The surface of the cell division protein ZapA from Aerococcaceae that this antibody Fv covers is a stretch of helix, the loop leading into it, and a patch near the N-terminus. All structures and binding effects here are computed; none of these binders has been made or tested.

Target: MERNLRFKAKIAGKEYTIVGQKSALHLNSVVDIVNNQLQQLTELTPELSNEDRSILMSVNAISDQLMKEQQILELEKEIEQLKTQIESKQSARPNYSRRDQSNSHQVPYERE

Starting design: VH: QITLKESGPTLVKPTQTLTLTCTVSGFSMKYSIIHWIRQPPGKALEWLGVIFFGGLKFYNAAFMSRLTITKDNSKNQVVLTMNNMDPVDTATYYCARAHHTAHGLDYWGQGTLVTVSS VL: DIQMTQSPSSLSASVGDRVTITCKASQDISDYLAWYQQKPGKAPKLLIYDAKKLHTGVPDRFSGSGYGTDFTFTISSLQPEDIATYFCQQYDDTSVTFGQGTKLEIK

The two are predicted to dock like this:
């Protein structure tokens, strides 16, 4: 843990202190998104309390996080497939097993 | 591909209001933070202000009485308005993107030179 | 505002030289610092972010180091195309600030 900054944020009209290592620029972006989402929820669910809307927002945030984690796993799989494809193209190049005696030892061989 | 492009007048008379539009493409504004920055000829970069996705804004204190930054997500546009222009405001004006995962300004427009003279 | 002071203001070096530019922040900004290259008549181009991470597509002769208030930018072997002005920039504060720049020339 390098440093802990105290960042004052205004969320849904109330003030909070967020302690952590993130920049003020980052935390302002987080606060901007949270306030925007809470405003949207207020418009969609005017009958709910602010507490209930905050809980619903948290559920939505975790759902989005899980979907992003799934997307990361899919992208990692695609990266691995592309790496294998590159290795396969490199392995499909002519091997040296037919090269005679460019050095004092024949090292690579064709198998089978 | 990710692009930003500044557009607006290149010549403005003293006391007039400058309006510049930054048009973006190739990325979602949902997670992007747009900054306005200017550079007087031969001088250092000066930060003017920033707008976040949800509309939160901050301005350089030296200019905040004259600046307004707005955006229209449906048009992929961010607009800078600067009142009461003066010849010292002659500069190249840039818009630039920061991704809100907190990298520096990873994409810049080509800039537009605004000359303020009678 | 967080002041960013670069040194030197200008410098002249030969192709192949190691070039070092420093940047000092007026307060602790952690590693929230970027380095930019600006060629004449062009917009700045991001080289280094988070003090030491190379931006995509940037040659590895460019590097950065530092934490807190003192930062260093290095070109390990200067190339002719590296003629430019180089800027540091802090983004710890929402009111981002730039160093005054270092003009790099080839002898």
């Amino acid at each position: 843990m390098e440093r802990n900054l105290r960042f004052k944020a205004k969320i849904a009209g109330k003030e909070y202190t967020i302690v952590g290592q993130k920049s003020a620029l980052h935390l302002n972006s987080v606060v901007d998104i949270v306030n925007n989402q809470l405003q949207q929820l207020t418009e969609l669910t005017p009958e709910l309390s602010n507490e209930d809307r905050s809980i619903l927002m948290s559920v939505n945030a975790i759902s989005d996080q899980l979907m992003k984690e799934q997307q990361i796993l899919e992208l990692e799989k695609e990266i691995e497939q592309l790496k294998t494809q590159i290795e396969s193209k490199q392995s499909a190049r002519p091997n040296y097993s037919r090269r005679d005696q460019s050095n004092s030892h024949q090292v690579p061989y064709e198998r089978e | 591909q990710i692009t930003l492009k500044e557009s607006g007048p290149t010549l403005v008379k003293p006391t007039q209001t400058l309006t510049l539009t930054c048009t973006v493409s190739g990325f979602s504004m949902k997670y992007s933070i747009i900054h306005w920055i200017r550079q007087p000829p031969g001088k250092a970069l000066e930060w003017l202000g920033v707008i976040f996705f949800g509309g939160l804004k901050f301005y350089n204190a030296a200019f905040m009485s004259r600046l307004t930054i707005t955006k229209d997500n449906s048009k992929n546009q961010v607009v800078l308005t600067m009142n009461n222009m003066d010849p010292v405001d002659t500069a190249t004006y840039y818009c630039a993107r920061a991704h809100h995962t907190a990298h520096g300004l990873d994409y810049w427009g080509q800039g537009t030179l605004v000359t303020v003279s009678s | 505002d967080i002041q960013m002071t670069q040194s030197p203001s200008s410098l002249s070096a030969s192709v192949g030289d190691r070039v070092t530019i420093t940047c000092k922040a007026s307060q602790d900004i952690s590693d929230y610092l970027a380095w930019y290259q600006q060629k004449p008549g062009k917009a700045p181009k991001l080289l280094i972010y988070d003090a030491k991470k190379l931006h995509t597509g940037v040659p590895d002769r460019f590097s950065g180091s530092g934490y807190g208030t003192d930062f260093t930018f290095t070109i390990s072997s200067l190339q002719p195309e590296d003629i430019a002005t180089y800027f540091c920039q802090q983004y710890d504060d929402t009111s981002v600030t730039f160093g005054q720049g270092t003009k790099l020339e080839i002898k």

Numbering runs sequentially along each chain. Binder residues are labelled heavy-chain or light-chain, and unlabelled residues are ZapA's. Each variant is built on the best design so far, the incumbent, and compared with it.

Heavy-chain F52L replaces a ring resting on the target's Leu25, Asn28, Ser29 and Asp32. Does that make a better or a worse binder?

Prediction: Neither; it stays comparable, and the incumbent remains. Leucine keeps only Asn28 and Asp32, but new contacts elsewhere, including heavy-chain Phe53 against Ile33, may compensate.

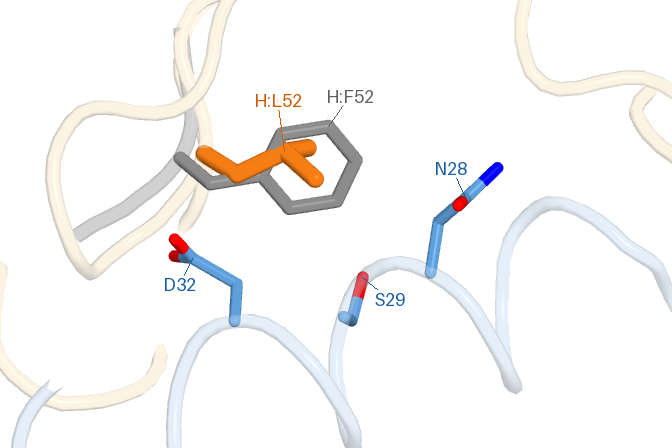
Heavy-chain F52L is overlaid near Asn28, Ser29 and Asp32, with the old side chain gray, the new one orange and target residues blue. Throughout, dashed lines are the polar contacts of just the one model drawn; the text follows the consensus of the predictions, so the two can differ.

Heavy-chain H100F replaces a histidine whose backbone hydrogen-bonds to His26. Which binds more tightly, variant or incumbent?

Prediction: The incumbent. Phenylalanine only grazes Ser29 and the bond disappears, suggesting that the nonpolar ring seats the loop differently.

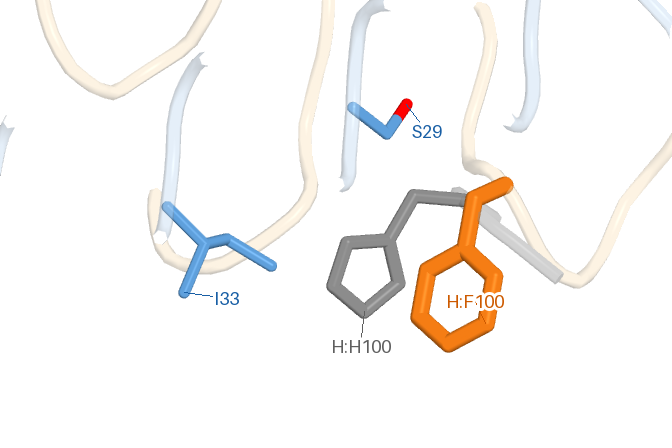
Heavy-chain H100F is shown with Ser29 and Ile33.

Heavy-chain Y31N and L56K come together. The tyrosine brushes Lys68; the leucine lies against Asn28 and Asp32, bonding to the latter through its backbone. Which way does affinity shift?

Prediction: Upward, and both replacements are carried forward. The asparagine has no lasting contact, the lysine rests on Asp32, and light-chain Asp92 gains a backbone bond to Leu25. A positive charge beside Asp32 plausibly helps, though neither replacement can be credited alone.

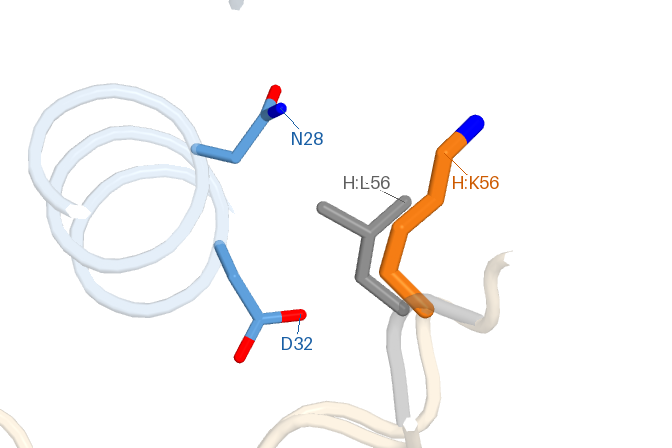
Heavy-chain L56K is shown with Asn28 and Asp32.

Light-chain D92Y replaces an aspartate that forms a salt bridge with Arg3 and backbone-to-backbone bonds with Ala24 and Leu25. Is this an improvement?

Prediction: No, a large step backward. The binder cannot be placed reliably on the target, perhaps because the charge pair helps anchor it.

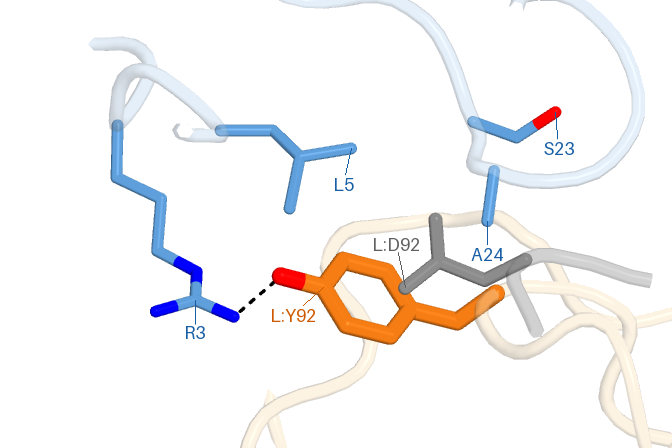
Light-chain D92Y is shown with Arg3, Leu5, Ser23 and Ala24.

Heavy-chain F53Y adds a hydroxyl to a residue that leans on Asn36 and bonds to Asp32 through its backbone. True or false: binding suffers?

Prediction: False; it binds about as well, and the incumbent stays. Tyrosine only skims both residues, so those contacts may contribute little.

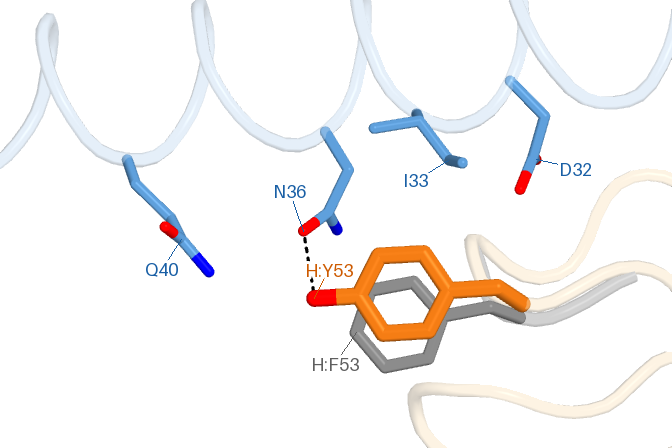
Heavy-chain F53Y is shown with Asp32, Ile33, Asn36 and Gln40.

Light-chain T94D replaces a threonine that touches Leu25 and hydrogen-bonds to Asn28. Would that raise or lower binding?

Prediction: Lower it, most likely. Aspartate scarcely reaches Ala24 and Asn28, and light-chain Asp92 loses its bond to Leu25. Threonine's methyl and hydroxyl probably suit this partly greasy spot better than a charge does.

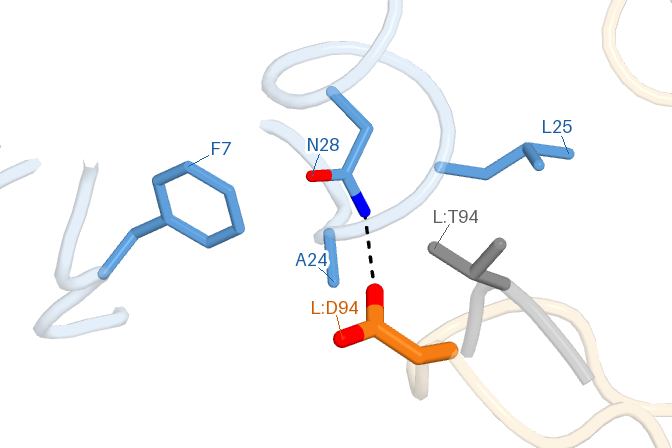
Light-chain T94D is shown with Phe7, Ala24, Leu25 and Asn28.

Heavy-chain G55D replaces a glycine in faint contact with Asp32. Is the result a better or a worse binder?

Prediction: A worse binder. The contact stays faint, and light-chain Asp92 loses its Leu25 bond. Repulsion between acids or strain in the loop could be responsible.

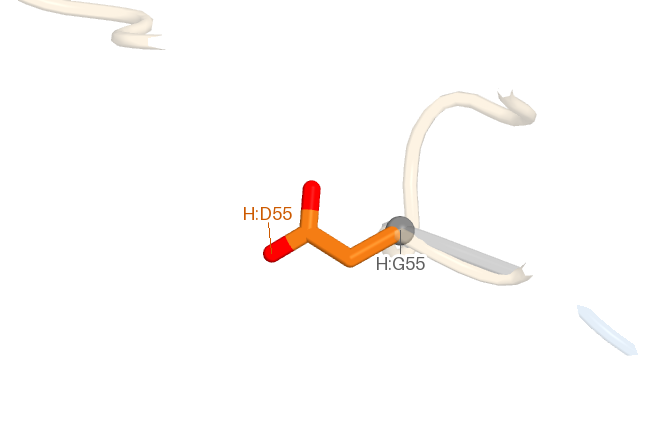
Heavy-chain G55D is overlaid, with no target residue close enough to draw.

Heavy-chain H100T replaces a histidine now resting on Ile33, while light-chain T94F replaces the threonine engaging Leu25 and Asn28. Does variant or incumbent bind more tightly?

Prediction: The incumbent, by far. No dependable binding arrangement emerges. Phenylalanine cannot reproduce threonine's hydrogen bond and may crowd the helix, but either replacement could be at fault.

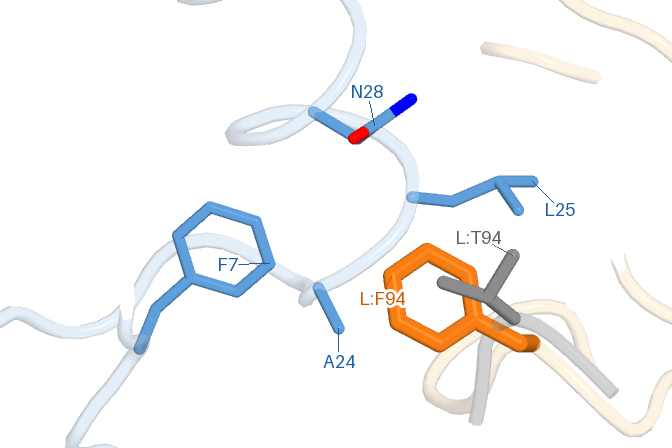
Light-chain T94F is shown with Phe7, Ala24, Leu25 and Asn28.

Light-chain Y32D and Y91S remove two rings. The first lies along Lys22 and Ser23 and bonds to Gln21's backbone; the second meets Leu25. In which direction does affinity move?

Prediction: Sharply downward. Neither new residue holds a contact, and the binder shifts, gaining contact with His26 but losing bonds to Arg3 and Ala24. One or both rings probably help position the light chain.

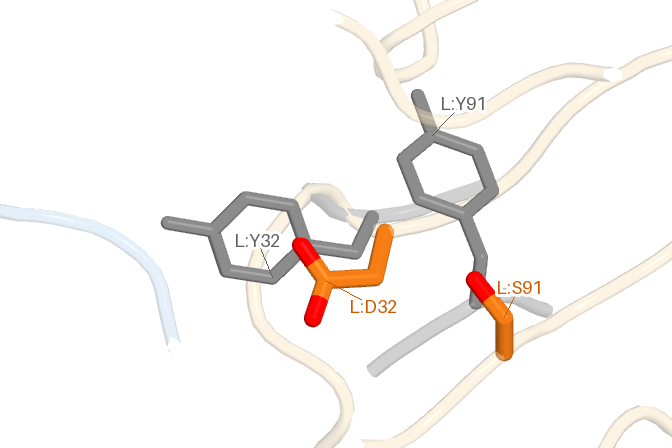
Light-chain Y32D and Y91S are overlaid, with no target residue near enough to draw.

Light-chain V96F enlarges a residue that just reaches Leu25. Does it improve on the incumbent?

Prediction: No, it is a long step backward. The ring does press on Leu25, but heavy-chain Phe52 leaves Ser29 and Asp32, and light-chain Asp28 loses its bond to Arg3. The bulk seems to disturb the fit, despite new contacts elsewhere.

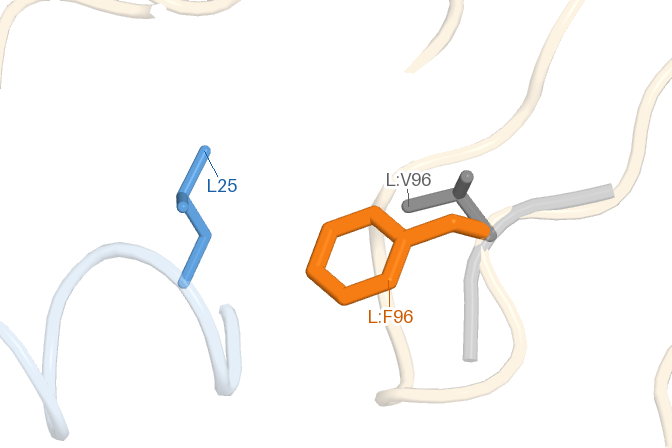
Light-chain V96F is overlaid beside Leu25.

Heavy-chain G54W replaces a glycine whose backbone bonds to Asp32. True or false: the variant no longer binds as well?

Prediction: True, it binds less well. Tryptophan keeps the bond and adds packing against Asp32 and Asn36, so the contacts do not explain the loss.

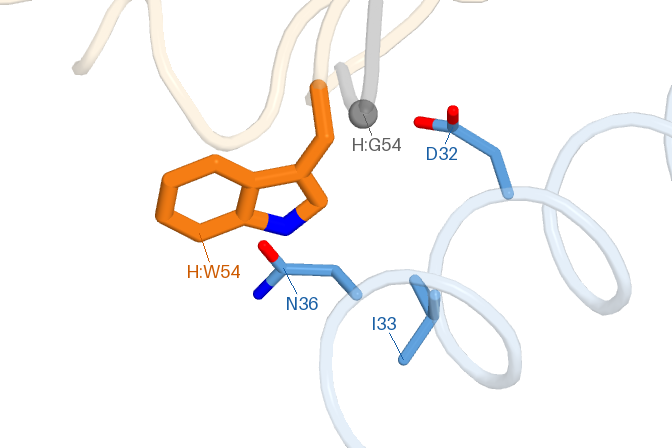
Heavy-chain G54W is overlaid near Asp32, Ile33 and Asn36.

Heavy-chain I33H changes a residue grazing Ser29, and light-chain D92S changes the partner of Arg3, Ala24 and Leu25. Should binding rise or fall?

Prediction: Fall, and steeply. The binder's placement becomes uncertain. Losing the salt bridge is a plausible cause, although the histidine's share is unknown.

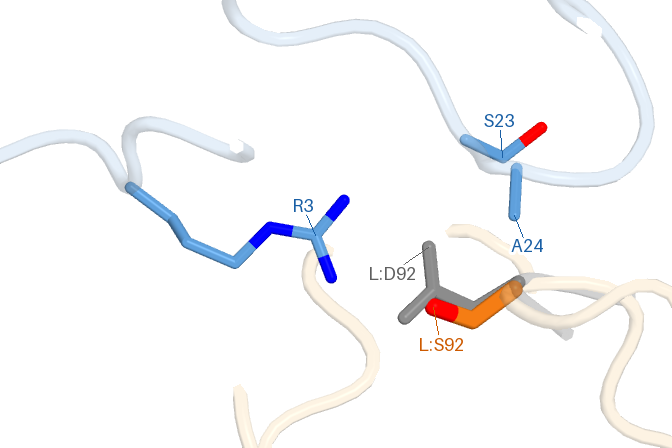
Light-chain D92S is laid onto the earlier pose beside Arg3, Ser23 and Ala24.

Light-chain Y32N and Y91N put amides in place of the tyrosines that meet Gln21 through Ser23 and Leu25, respectively. A better binder, or a worse one?

Prediction: A much worse one. Both asparagines make only glancing contacts, and the light chain loses bonds to Leu25 and Asn28. Short polar groups apparently cannot stand in for both rings at once.

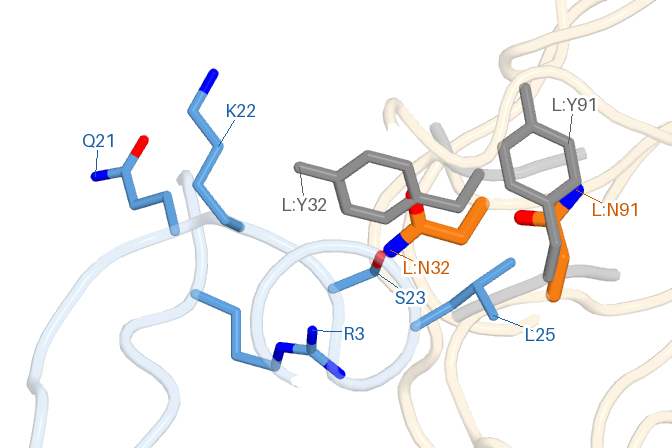
Light-chain Y32N and Y91N are shown with Arg3, Gln21, Lys22, Ser23 and Leu25.

Heavy-chain F53V shrinks the residue that leans on Asn36 and bonds through its backbone to Asp32. Which holds ZapA more tightly, variant or incumbent?

Prediction: The variant, which becomes the incumbent. Valine gives up Asn36 but keeps the bond, while heavy-chain Gly55 gains a backbone bond to Asp32 and heavy-chain His103 bonds to His26. A compact side chain may let the loops settle better than either aromatic ring does.

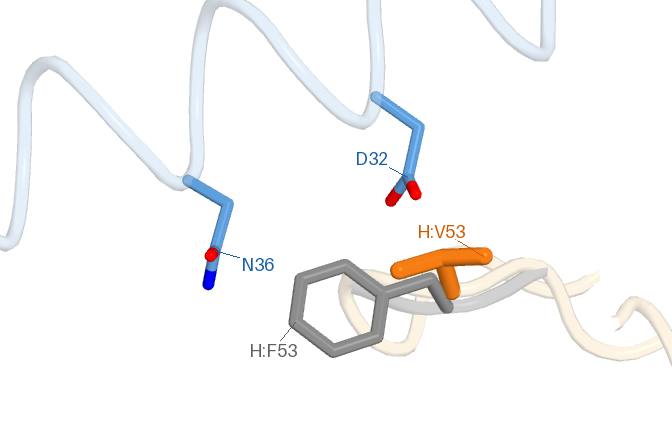
Heavy-chain F53V is shown with Asp32 and Asn36.

Light-chain Y91T replaces a tyrosine that by now only brushes Ser23 and Leu25. Where does affinity go?

Prediction: Upward, and the replacement is kept. Threonine touches just as lightly, but heavy-chain contacts rearrange. Some lapse, while heavy-chain Val53 meets Ile33, heavy-chain Thr101 bonds to His26 and heavy-chain Ala102 meets Leu25. The benefit looks indirect, and it hints that the earlier paired losses owe more to removing light-chain Tyr32.

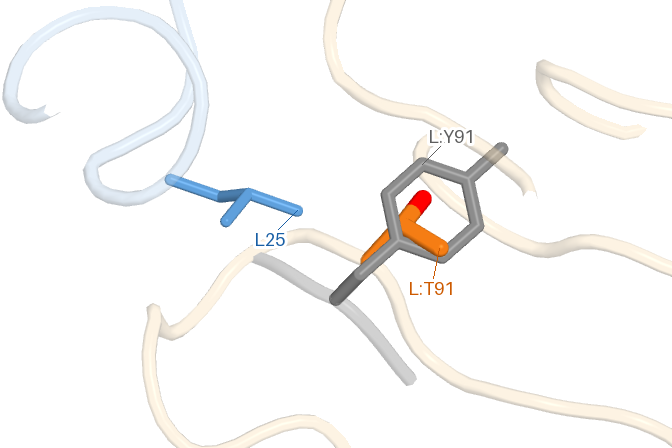
Light-chain Y91T is shown with Leu25.

Light-chain D92Y, made on this incumbent, again replaces the aspartate bonded to Arg3, Ala24 and Leu25. Is it an improvement here?

Prediction: No, a step backward. Tyrosine keeps the backbone bonds and lies against Leu5 and Ser23, but the salt bridge goes, along with some heavy-chain contacts. Added packing seems a poor exchange for the charge pair.

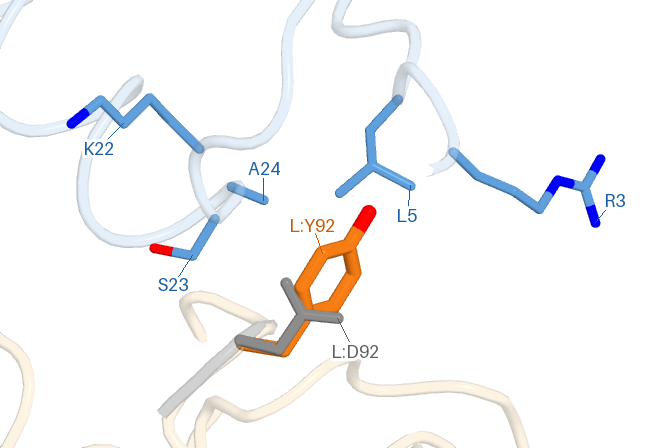
Light-chain D92Y is shown with Arg3, Leu5, Lys22, Ser23 and Ala24.

Heavy-chain G54Y puts a ring on the glycine bonded to Asp32. True or false: binding falls below the incumbent's?

Prediction: False; it binds about as well, and glycine stays. Tyrosine retains the bond and covers Asp32, Ile33 and Asn36, but other heavy-chain contacts with Leu25, His26 and Ile33 vanish, possibly cancelling the gain.

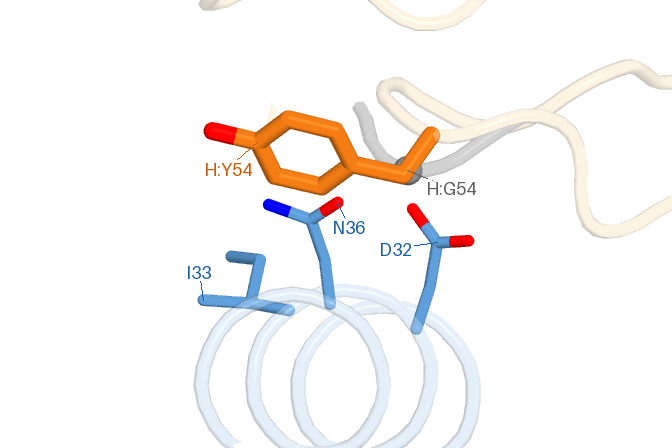
Heavy-chain G54Y is shown with Asp32, Ile33 and Asn36.

Heavy-chain G54Q changes that same glycine at Asp32, and light-chain S30Y changes a serine skimming Arg3. Would the pair raise or lower binding?

Prediction: Lower it greatly. Glutamine keeps the backbone bond, touches Asn35 and Asn36 and bonds to Gln39, while tyrosine rests on Arg3. However, light-chain Asp28 loses its Arg3 bond, and heavy-chain packing on Ile33 and Ser23 lapses. Either larger residue might be unsettling the established fit.

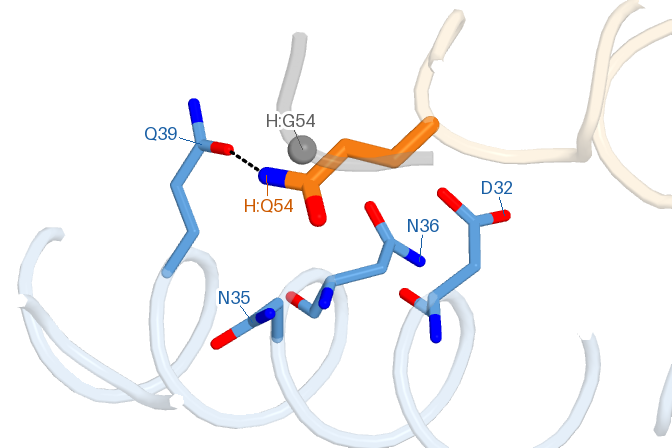
Heavy-chain G54Q is shown with Asp32, Asn35, Asn36 and Gln39.

The best design overall carries heavy-chain Y31N, F53V and L56K with light-chain Y91T. Its interface is confidently modelled, and it is predicted to bind far better than the start.

Final design: VH: QITLKESGPTLVKPTQTLTLTCTVSGFSMKNSIIHWIRQPPGKALEWLGVIFVGGKKFYNAAFMSRLTITKDNSKNQVVLTMNNMDPVDTATYYCARAHHTAHGLDYWGQGTLVTVSS VL: DIQMTQSPSSLSASVGDRVTITCKASQDISDYLAWYQQKPGKAPKLLIYDAKKLHTGVPDRFSGSGYGTDFTFTISSLQPEDIATYFCQQTDDTSVTFGQGTKLEIK

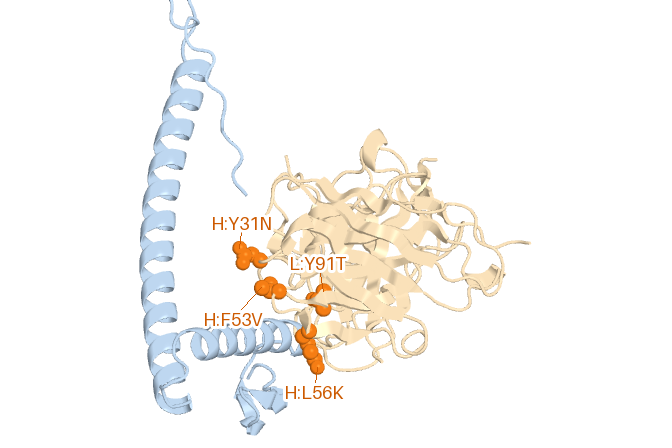
The whole final complex shows the target in pale blue, the binder in pale orange and side chains that differ from the start as orange spheres.

What, then, does ZapA want from a binder? Around Arg3 and the start of the helix, the predictions favor an acid at light-chain 92 to pair with the arginine, a tyrosine at light-chain 32 along Gln21 to Ser23, and a small, uncharged threonine at light-chain 94 between Leu25 and Asn28. Near Leu25 they prefer compact residues, threonine at light-chain 91 and valine at light-chain 96.

Along the helix, the favored design lays heavy-chain Phe52 and Phe58 against the surface, though leucine does comparably at the former. It surrounds Asp32 with backbone bonds from heavy-chain Val53, Gly54 and Lys56, and meets Ser23, Leu25 and His26 with heavy-chain residues 101 to 103.

The predictions argue against acids at heavy-chain 55 or light-chain 94, phenylalanine at heavy-chain 100 or light-chain 96, and tryptophan at heavy-chain 54. They favor preserving the salt bridge and backbone bonds over adding bulk, even when that bulk touches more of the target.